The target is a pentatricopeptide repeat-containing protein from Mesangiospermae.

Target sequence: QMFRIIQKEDWYKPDVYMYKDLIIALAKCKKMDEAMDIWGNMKVENLFPDSQTYAEVIRGFLRYGSPSDAMNIYEDMKRSPDPPEELPFRVLLKGLLPHPLLRNRVKQDFEELFPERHIYDPPDDIFGMH

Starting binder sequence: SGEIIRKLEKLKKRVQKLKRDVGNLDAEIMMHLNIAEKIIRFVIELLREGGRTKATGEKMYRNLEKAVKELEELWEIVKAEREANN

Predicted complex (target, then binder):
């Protein structure tokens, strides 16, 4: 029969981009527990975000949630089996400018992973706090 | 519109029916059905609160309907194999 060929691992699942849109929408509505619940379900479905998706969720959580919410996604990204990419780090480093302790933690990780890359530390923001 | 919410409500009922049919006979299929049902509930809630555009809701519906259809088809295969094995 035709359906004998379909295996459980090959069945269709909602894609990563639908999860991303839902997660960010939940965050925008201040439903952060639900957003994190859906994030975890994505792993159960064996759907793994690419670097662009990590960056977009981190940016969304910085905008609509809290720095702690964004750090949870960041820590999840670090446990990913894929090699790290710069984009999510740079989004996080920019968004954490008002949060120097968290920013320094991410900066340390970034410098370890990308030792030849420059991190922009904006002197204008330091002096502009006058 | 309320049309997308109505379609999602019908899809949720399809999932609930399939969950009753599957029961404890296939834990992996049941896990996926629980996840699908949860996602559907959250999308309905977001649409009722006016947080998403109608076009985004339609895209989410199409993705979810496809996933539910494939779970229904998978269950028919598993059910037929169980019946053949008595």
């Amino acid at each position: 029969q035709m359906f004998r060929i379909i295996q459980k691992e090959d069945w269709y699942k909602p894609d990563v981009y639908m999860y991303k849109d839902l997660i960010i929408a939940l965050a925008k509505c201040k439903k952060m527990d639900e957003a994190m619940d859906i994030w975890g379900n994505m792993k159960v479905e064996n759907l793994f975000p690419d670097s662009q998706t990590y960056a977009e969720v981190i940016r969304g959580f910085l905008r609509y949630g809290s720095p702690s919410d964004a750090m949870n996604i960041y820590e999840d990204m670090k446990r990913s089996p894929d090699p790290p990419e710069e984009l999510p780090f740079r989004v996080l480093l920019k968004g954490l400018l008002p949060h120097p302790l968290l920013r320094n933690r991410v900066k340390q990780d970034f410098e370890e992973l990308f030792p030849e890359r420059h991190i922009y530390d904006p002197p204008d923001d330091i002096f502009g706090m006058h | 519109s309320g049309e997308i919410i109505r379609k999602l409500e019908k899809l949720k009922k399809r999932v609930q029916k399939l969950k009753r049919d599957v029961g404890n006979l296939d834990a992996e299929i049941m896990m996926h059905l629980n996840i699908a049902e949860k996602i559907i509930r959250f999308v309905i809630e977001l649409l009722r609160e006016g947080g998403r555009t109608k076009a985004t809701g339609e895209k989410m519906y199409r993705n979810l309907e496809k996933a539910v259809k494939e779970l229904e088809e998978l269950w028919e295969i598993v059910k037929a194999e169980r019946e053949a094995n008595n």

All structures and changes in binding described here are computed predictions, not measurements.

Problem: What follows from changing the starting binder's M to R at position 31, in helix 2, and I to E at position 77, in helix 3?

Solution: Predicted affinity falls, so the start remains the running best. R31 trades packing against target V44 for a salt bridge with target E45, while E77 leaves target F3 and only grazes R4. Binder H32 and V43 also lose packing. The new charge pair probably cannot repay the lost nonpolar contact.

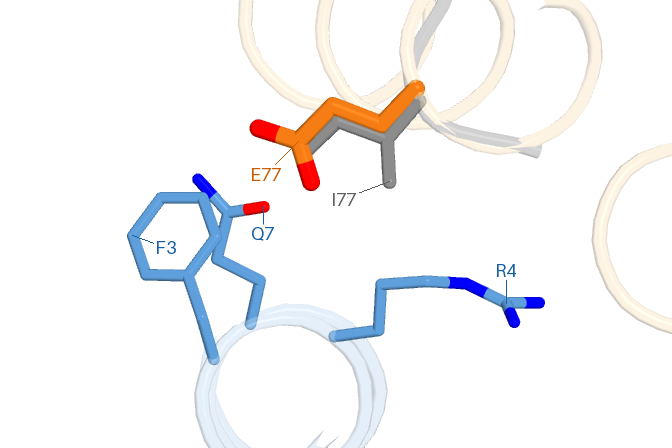
I to E at position 77 near target F3, R4 and Q7, with the old binder laid onto the new pose (old side chain gray, new orange, target residues blue). Each close-up shows one of several predicted models, with close polar atoms joined by dashes; some don't hold up in repeat predictions, and the text doesn't count them.

Problem: How does the binder fare with F to K at position 42 and A to W at position 67?

Solution: Predicted affinity falls sharply, and the mutant cannot be placed reliably. Binder F42 lay against target L26, E34 and I38, and A67 against target Y12 and P14. A charge in the first, largely nonpolar patch or excess bulk in the second could be responsible.

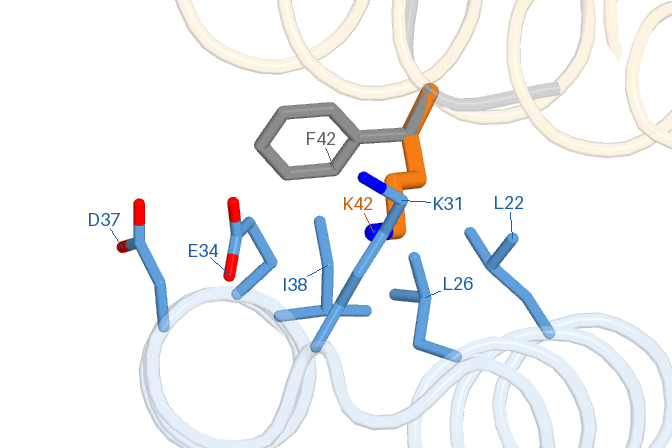
F to K at position 42, overlaid on the earlier pose, near target L26, E34 and I38.

Problem: What about H to M at position 32 with K to L at position 38, both in helix 2?

Solution: There is a large fall in predicted affinity, with no dependable pose. Binder H32 had a hydrogen bond to target E45, and K38 a salt bridge with target D37. Nonpolar replacements cannot serve these acidic partners, which may explain the loss.

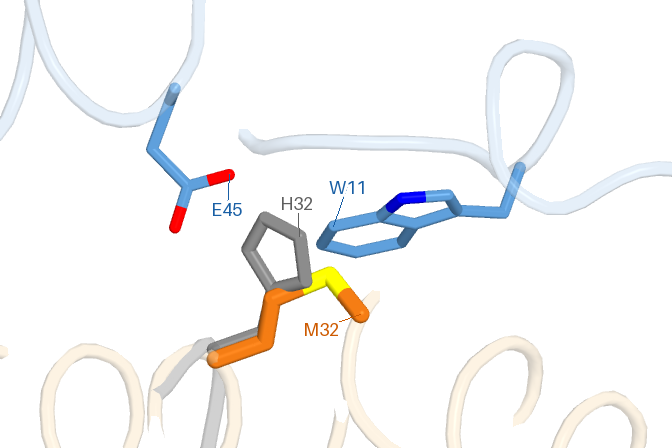
H to M at position 32, overlaid on the earlier pose, beside target W11 and E45.

Problem: Helix 3 takes M to L at position 60 and L to F at position 71. What happens?

Solution: Predicted affinity holds about level, and neither mutation is kept. M60 reached target M18, D21 and L22, whereas L60 reaches only M18; F71 retains target W11. The pose shifts, and new packing by binder L33 and K59 may offset the losses.

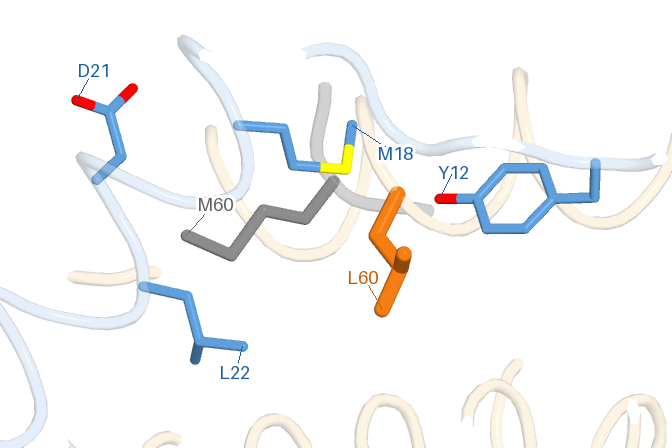
M to L at position 60, with target Y12, M18, D21 and L22.

Problem: What is the effect of E to I at position 49 together with E to F at position 70?

Solution: Predicted affinity falls steeply, leaving the binder's placement uncertain. Isoleucine cannot keep the salt bridge from E49 to target K31, and phenylalanine adds a ring where E70 rested against target Y12. Their separate effects are unknown.

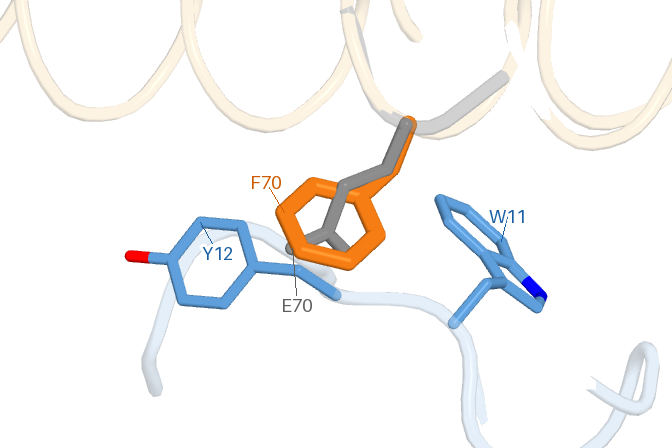
E to F at position 70, overlaid on the earlier pose, near target W11 and Y12.

Problem: How does a mutant with F to D at position 42 and A to E at position 84 compare?

Solution: Its predicted affinity falls far, and no trustworthy pose emerges. Binder A84 had no steady partner, so suspicion rests on D42, which would put a short, charged side chain near the target's nonpolar L26 and I38 and its acidic E34.

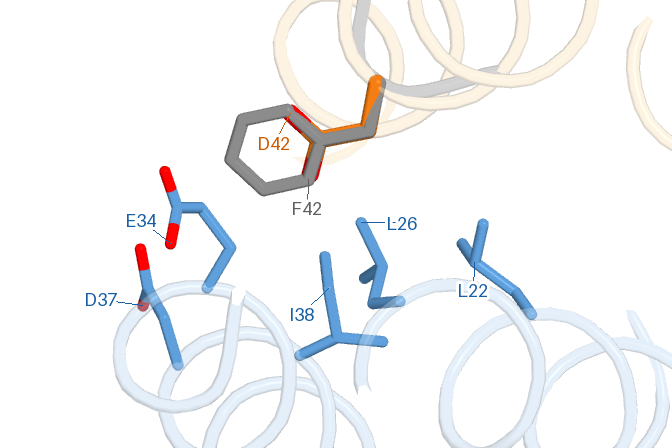
F to D at position 42, overlaid on the earlier pose, with target L26, E34, D37 and I38.

Problem: What does A to L at position 67, in helix 3, do alone?

Solution: Predicted affinity rises, making this mutant the running best. Leucine meets the same target residues as alanine, Y12 and P14, and plausibly fills the space more fully. Elsewhere, binder L74 gains contact with target W11, while binder V43 loses target L22.

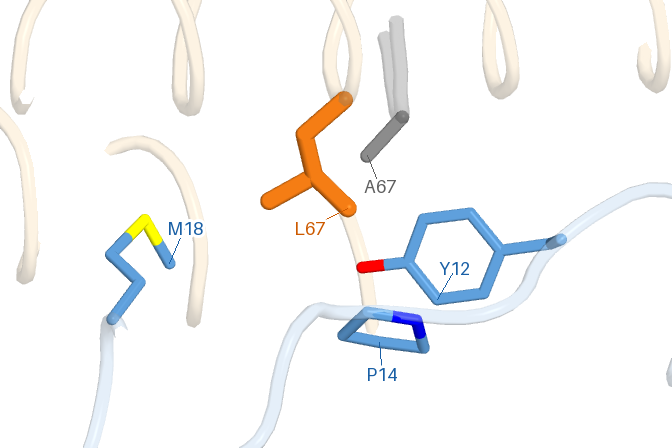
A to L at position 67, with target Y12, P14 and M18.

Problem: With L67 in place, what comes of D to A at loop position 26 and I to L at position 29?

Solution: Predicted affinity hardly moves, and the running best stands. The salt bridge from binder D26 to target K8 disappears, as does the faint touch of I29 on that lysine. Both therefore seem dispensable.

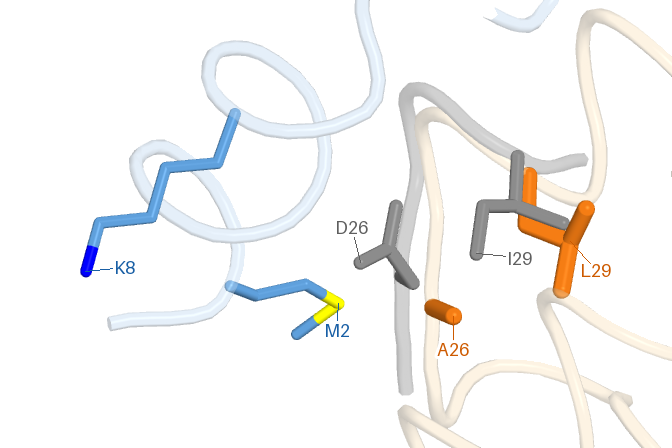
D to A at position 26 and I to L at position 29, near target M2 and K8.

Problem: Suppose helix 3 carries L to E at position 74 and E to K at position 81. What changes?

Solution: Predicted affinity falls heavily. E74 still touches target W11 and now forms a salt bridge with K8, but binder D26 and E28 lose theirs to that lysine, and binder H32 loses its hydrogen bond to target E45. Position 81 also gives up packing against target I6. A new salt bridge can apparently cost more than it brings.

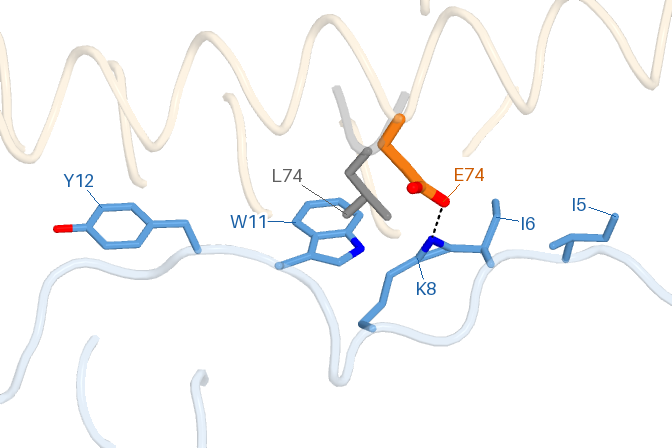
L to E at position 74, with target K8, W11 and Y12.

Problem: How does E to G at position 70 fare by itself?

Solution: Predicted affinity falls. Binder E70 only brushed target W11, Y12 and K13, so little direct contact is lost. Glycine may loosen helix 3 or alter how it sits: binder L67 and L74 gain packing, while D26 and E28 lose their salt bridges to target K8.

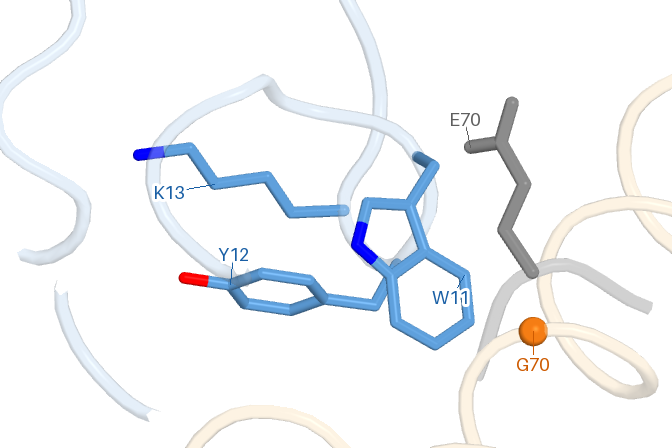
E to G at position 70, beside target W11, Y12 and K13.

Problem: And K to H at position 59, earlier in the same helix?

Solution: The result is a fall in predicted affinity. Binder K59 formed a salt bridge with target D21, which the shorter, mostly uncharged histidine scarcely reaches. Losing that pairing is the likely cause.

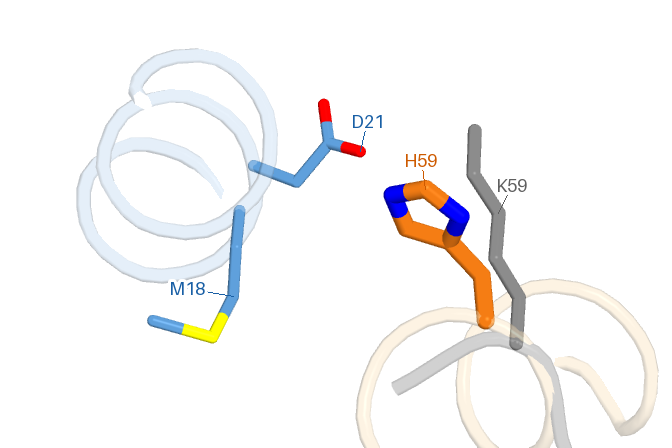
K to H at position 59, with target M18 and D21.

Problem: What happens with F to N at position 42 and E to Q at position 49?

Solution: Predicted affinity falls a long way, and the complex cannot be modelled with confidence. Asparagine is probably too small and polar to cover target L26 and I38 as F42 did, and glutamine lacks the charge that paired E49 with target K31.

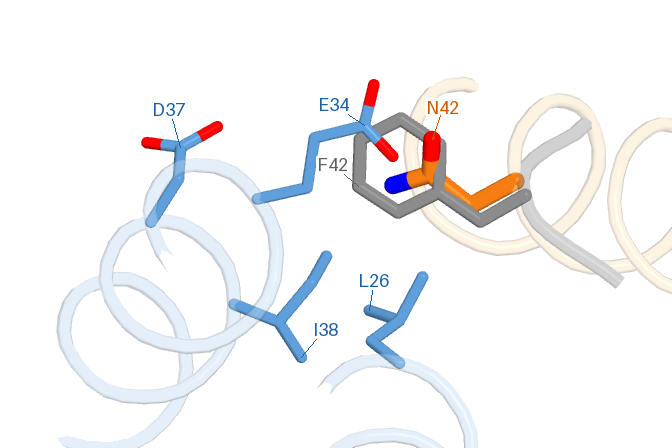
F to N at position 42, with target L26, E34, D37 and I38.

Problem: Where do E to D at position 28 and L to S at position 74 leave the binder?

Solution: Predicted affinity falls far below that of the running best. Binder E28 had a salt bridge with target K8, and L74 leaned against target K8 and W11. Neither replacement holds a steady contact, perhaps because both are shorter.

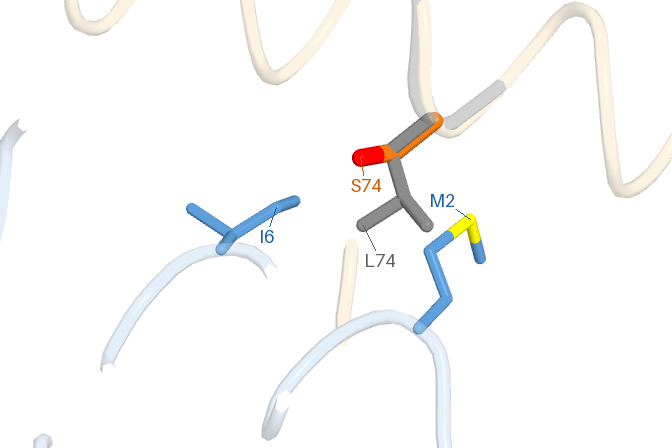
L to S at position 74, with the old binder laid onto the new pose and target M2 and I6 drawn.

Problem: What results from F to L at position 42 with R to I at loop position 52?

Solution: Predicted affinity rises, and both mutations join the running best. L42 keeps the contacts with target L26, E34 and I38, so a ring seems unnecessary, and I52 skims target A25 as arginine did. An unfavorable approach between binder E45 and target E34 disappears, which may help, though neither mutation can be credited alone.

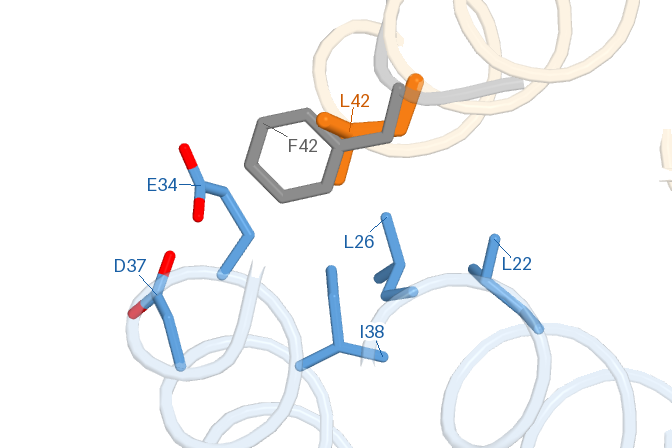
F to L at position 42, among target L22, L26, E34 and I38.

Problem: On that background, what do H to R at position 32 and T to K at position 56 do?

Solution: Predicted affinity is essentially unchanged, so neither is carried forward. R32 turns the hydrogen bond with target E45 into a salt bridge, and K56 gains contact with target D21. Binder E28 loses its bridge to target K8, possibly cancelling those gains.

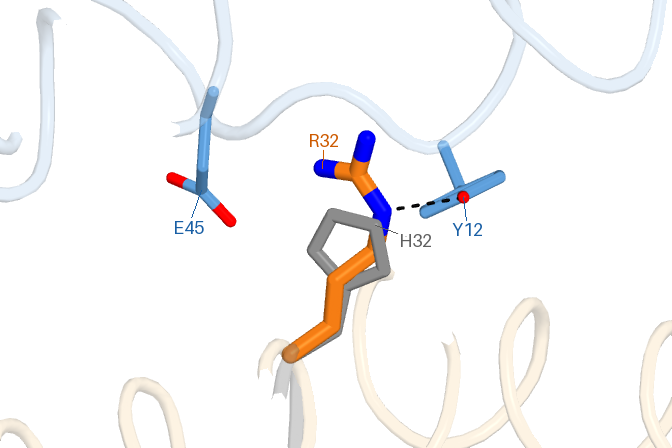
H to R at position 32, with target Y12 and E45.

Problem: What if L to A at position 67 is combined with E to G at position 70?

Solution: Predicted affinity rises, and this mutant becomes the running best. Position 67 moves its contact from target Y12 to K13, while G70 only grazes target W11 and Y12. Binder N63 gains hydrogen bonds to target D15, including its backbone, and binder K38 to target N41, although the salt bridges to target K8 go. Earlier, alanine trailed leucine and glycine trailed glutamate, so context seems to matter: together, the small residues may let helix 3 settle differently.

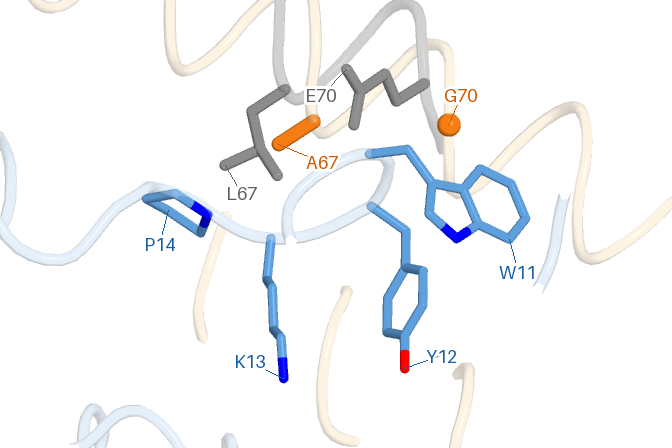
L to A at position 67 and E to G at position 70, with target W11, Y12, K13 and P14.

Problem: What does E to Q at position 49 do on its own?

Solution: Predicted affinity stays much the same, and E49 is retained. Its salt bridge with target K31 dwindles to a light touch in the mutant, perhaps tolerably because binder E45 also pairs with that lysine. This points to N42 as the likelier cause of the earlier fall involving Q49.

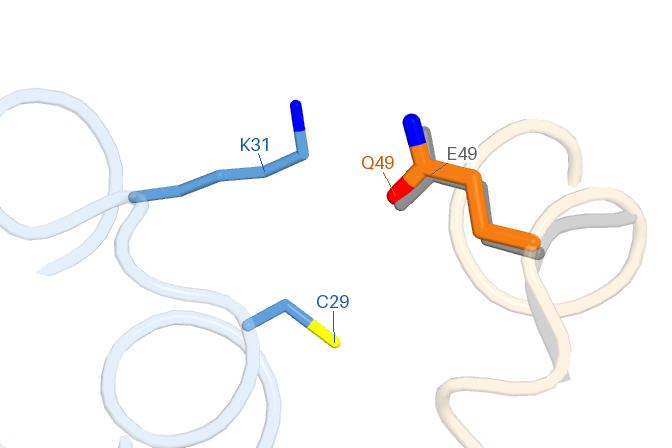
E to Q at position 49, beside target C29 and K31.

Problem: How does L to M at position 42 compare with the running best?

Solution: No clear change in predicted affinity appears, and leucine stays. M42 touches target E34 and I38 but not L26, and binder K38 and L46 lose some packing. Another sizeable nonpolar side chain appears acceptable here.

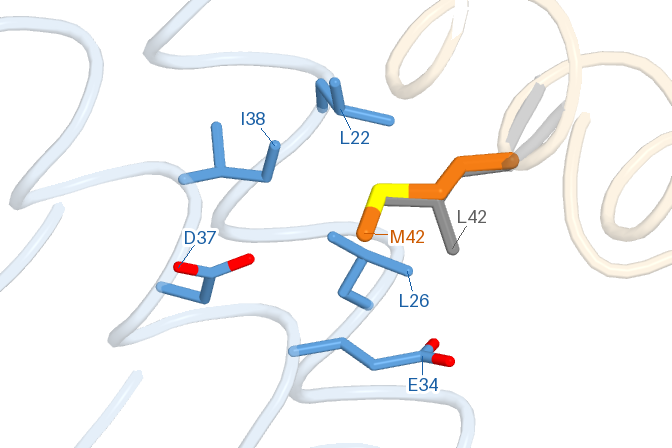
L to M at position 42, with target L26, E34 and I38.

The best design overall has this sequence: SGEIIRKLEKLKKRVQKLKRDVGNLDAEIMMHLNIAEKIIRLVIELLREGGITKATGEKMYRNLEKAVKGLEELWEIVKAEREANN

It differs from the start by F to L at position 42, R to I at position 52 and E to G at position 70, with position 67 back at alanine. Its predicted affinity is far higher, and its interface is modelled with confidence.

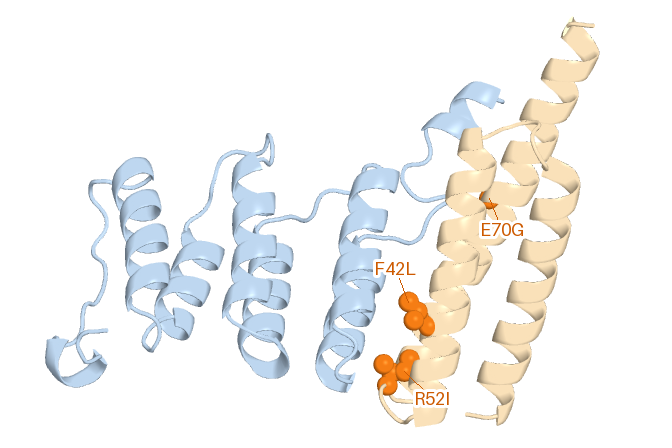
The whole final complex, with the target pale blue, the binder pale orange and side chains that differ from the start as orange spheres.

Against this target, the predictions favor a nonpolar face across helices 2 and 3. Binder I39, M60 and L64 gather around target M18, binder L42 and L46 cover the patch around target L26, and binder L71 and L74 meet the target's W11 and Y12 loop. Position 42 suits leucine, methionine or phenylalanine, and positions 67 and 70 do best when small together.

Around that face, the predictions favor matched polar partners: binder H32 with target E45, K38 with target D37 and N41, N63 with target D15, and an acidic side chain near target K31. Salt bridges to target K8 appear optional. They disfavor histidine at 59 and glycine at 70 alongside leucine at 67. Judging from paired mutations, they also disfavor charged or small polar residues at 42 and 74, and making 32 and 38 both nonpolar.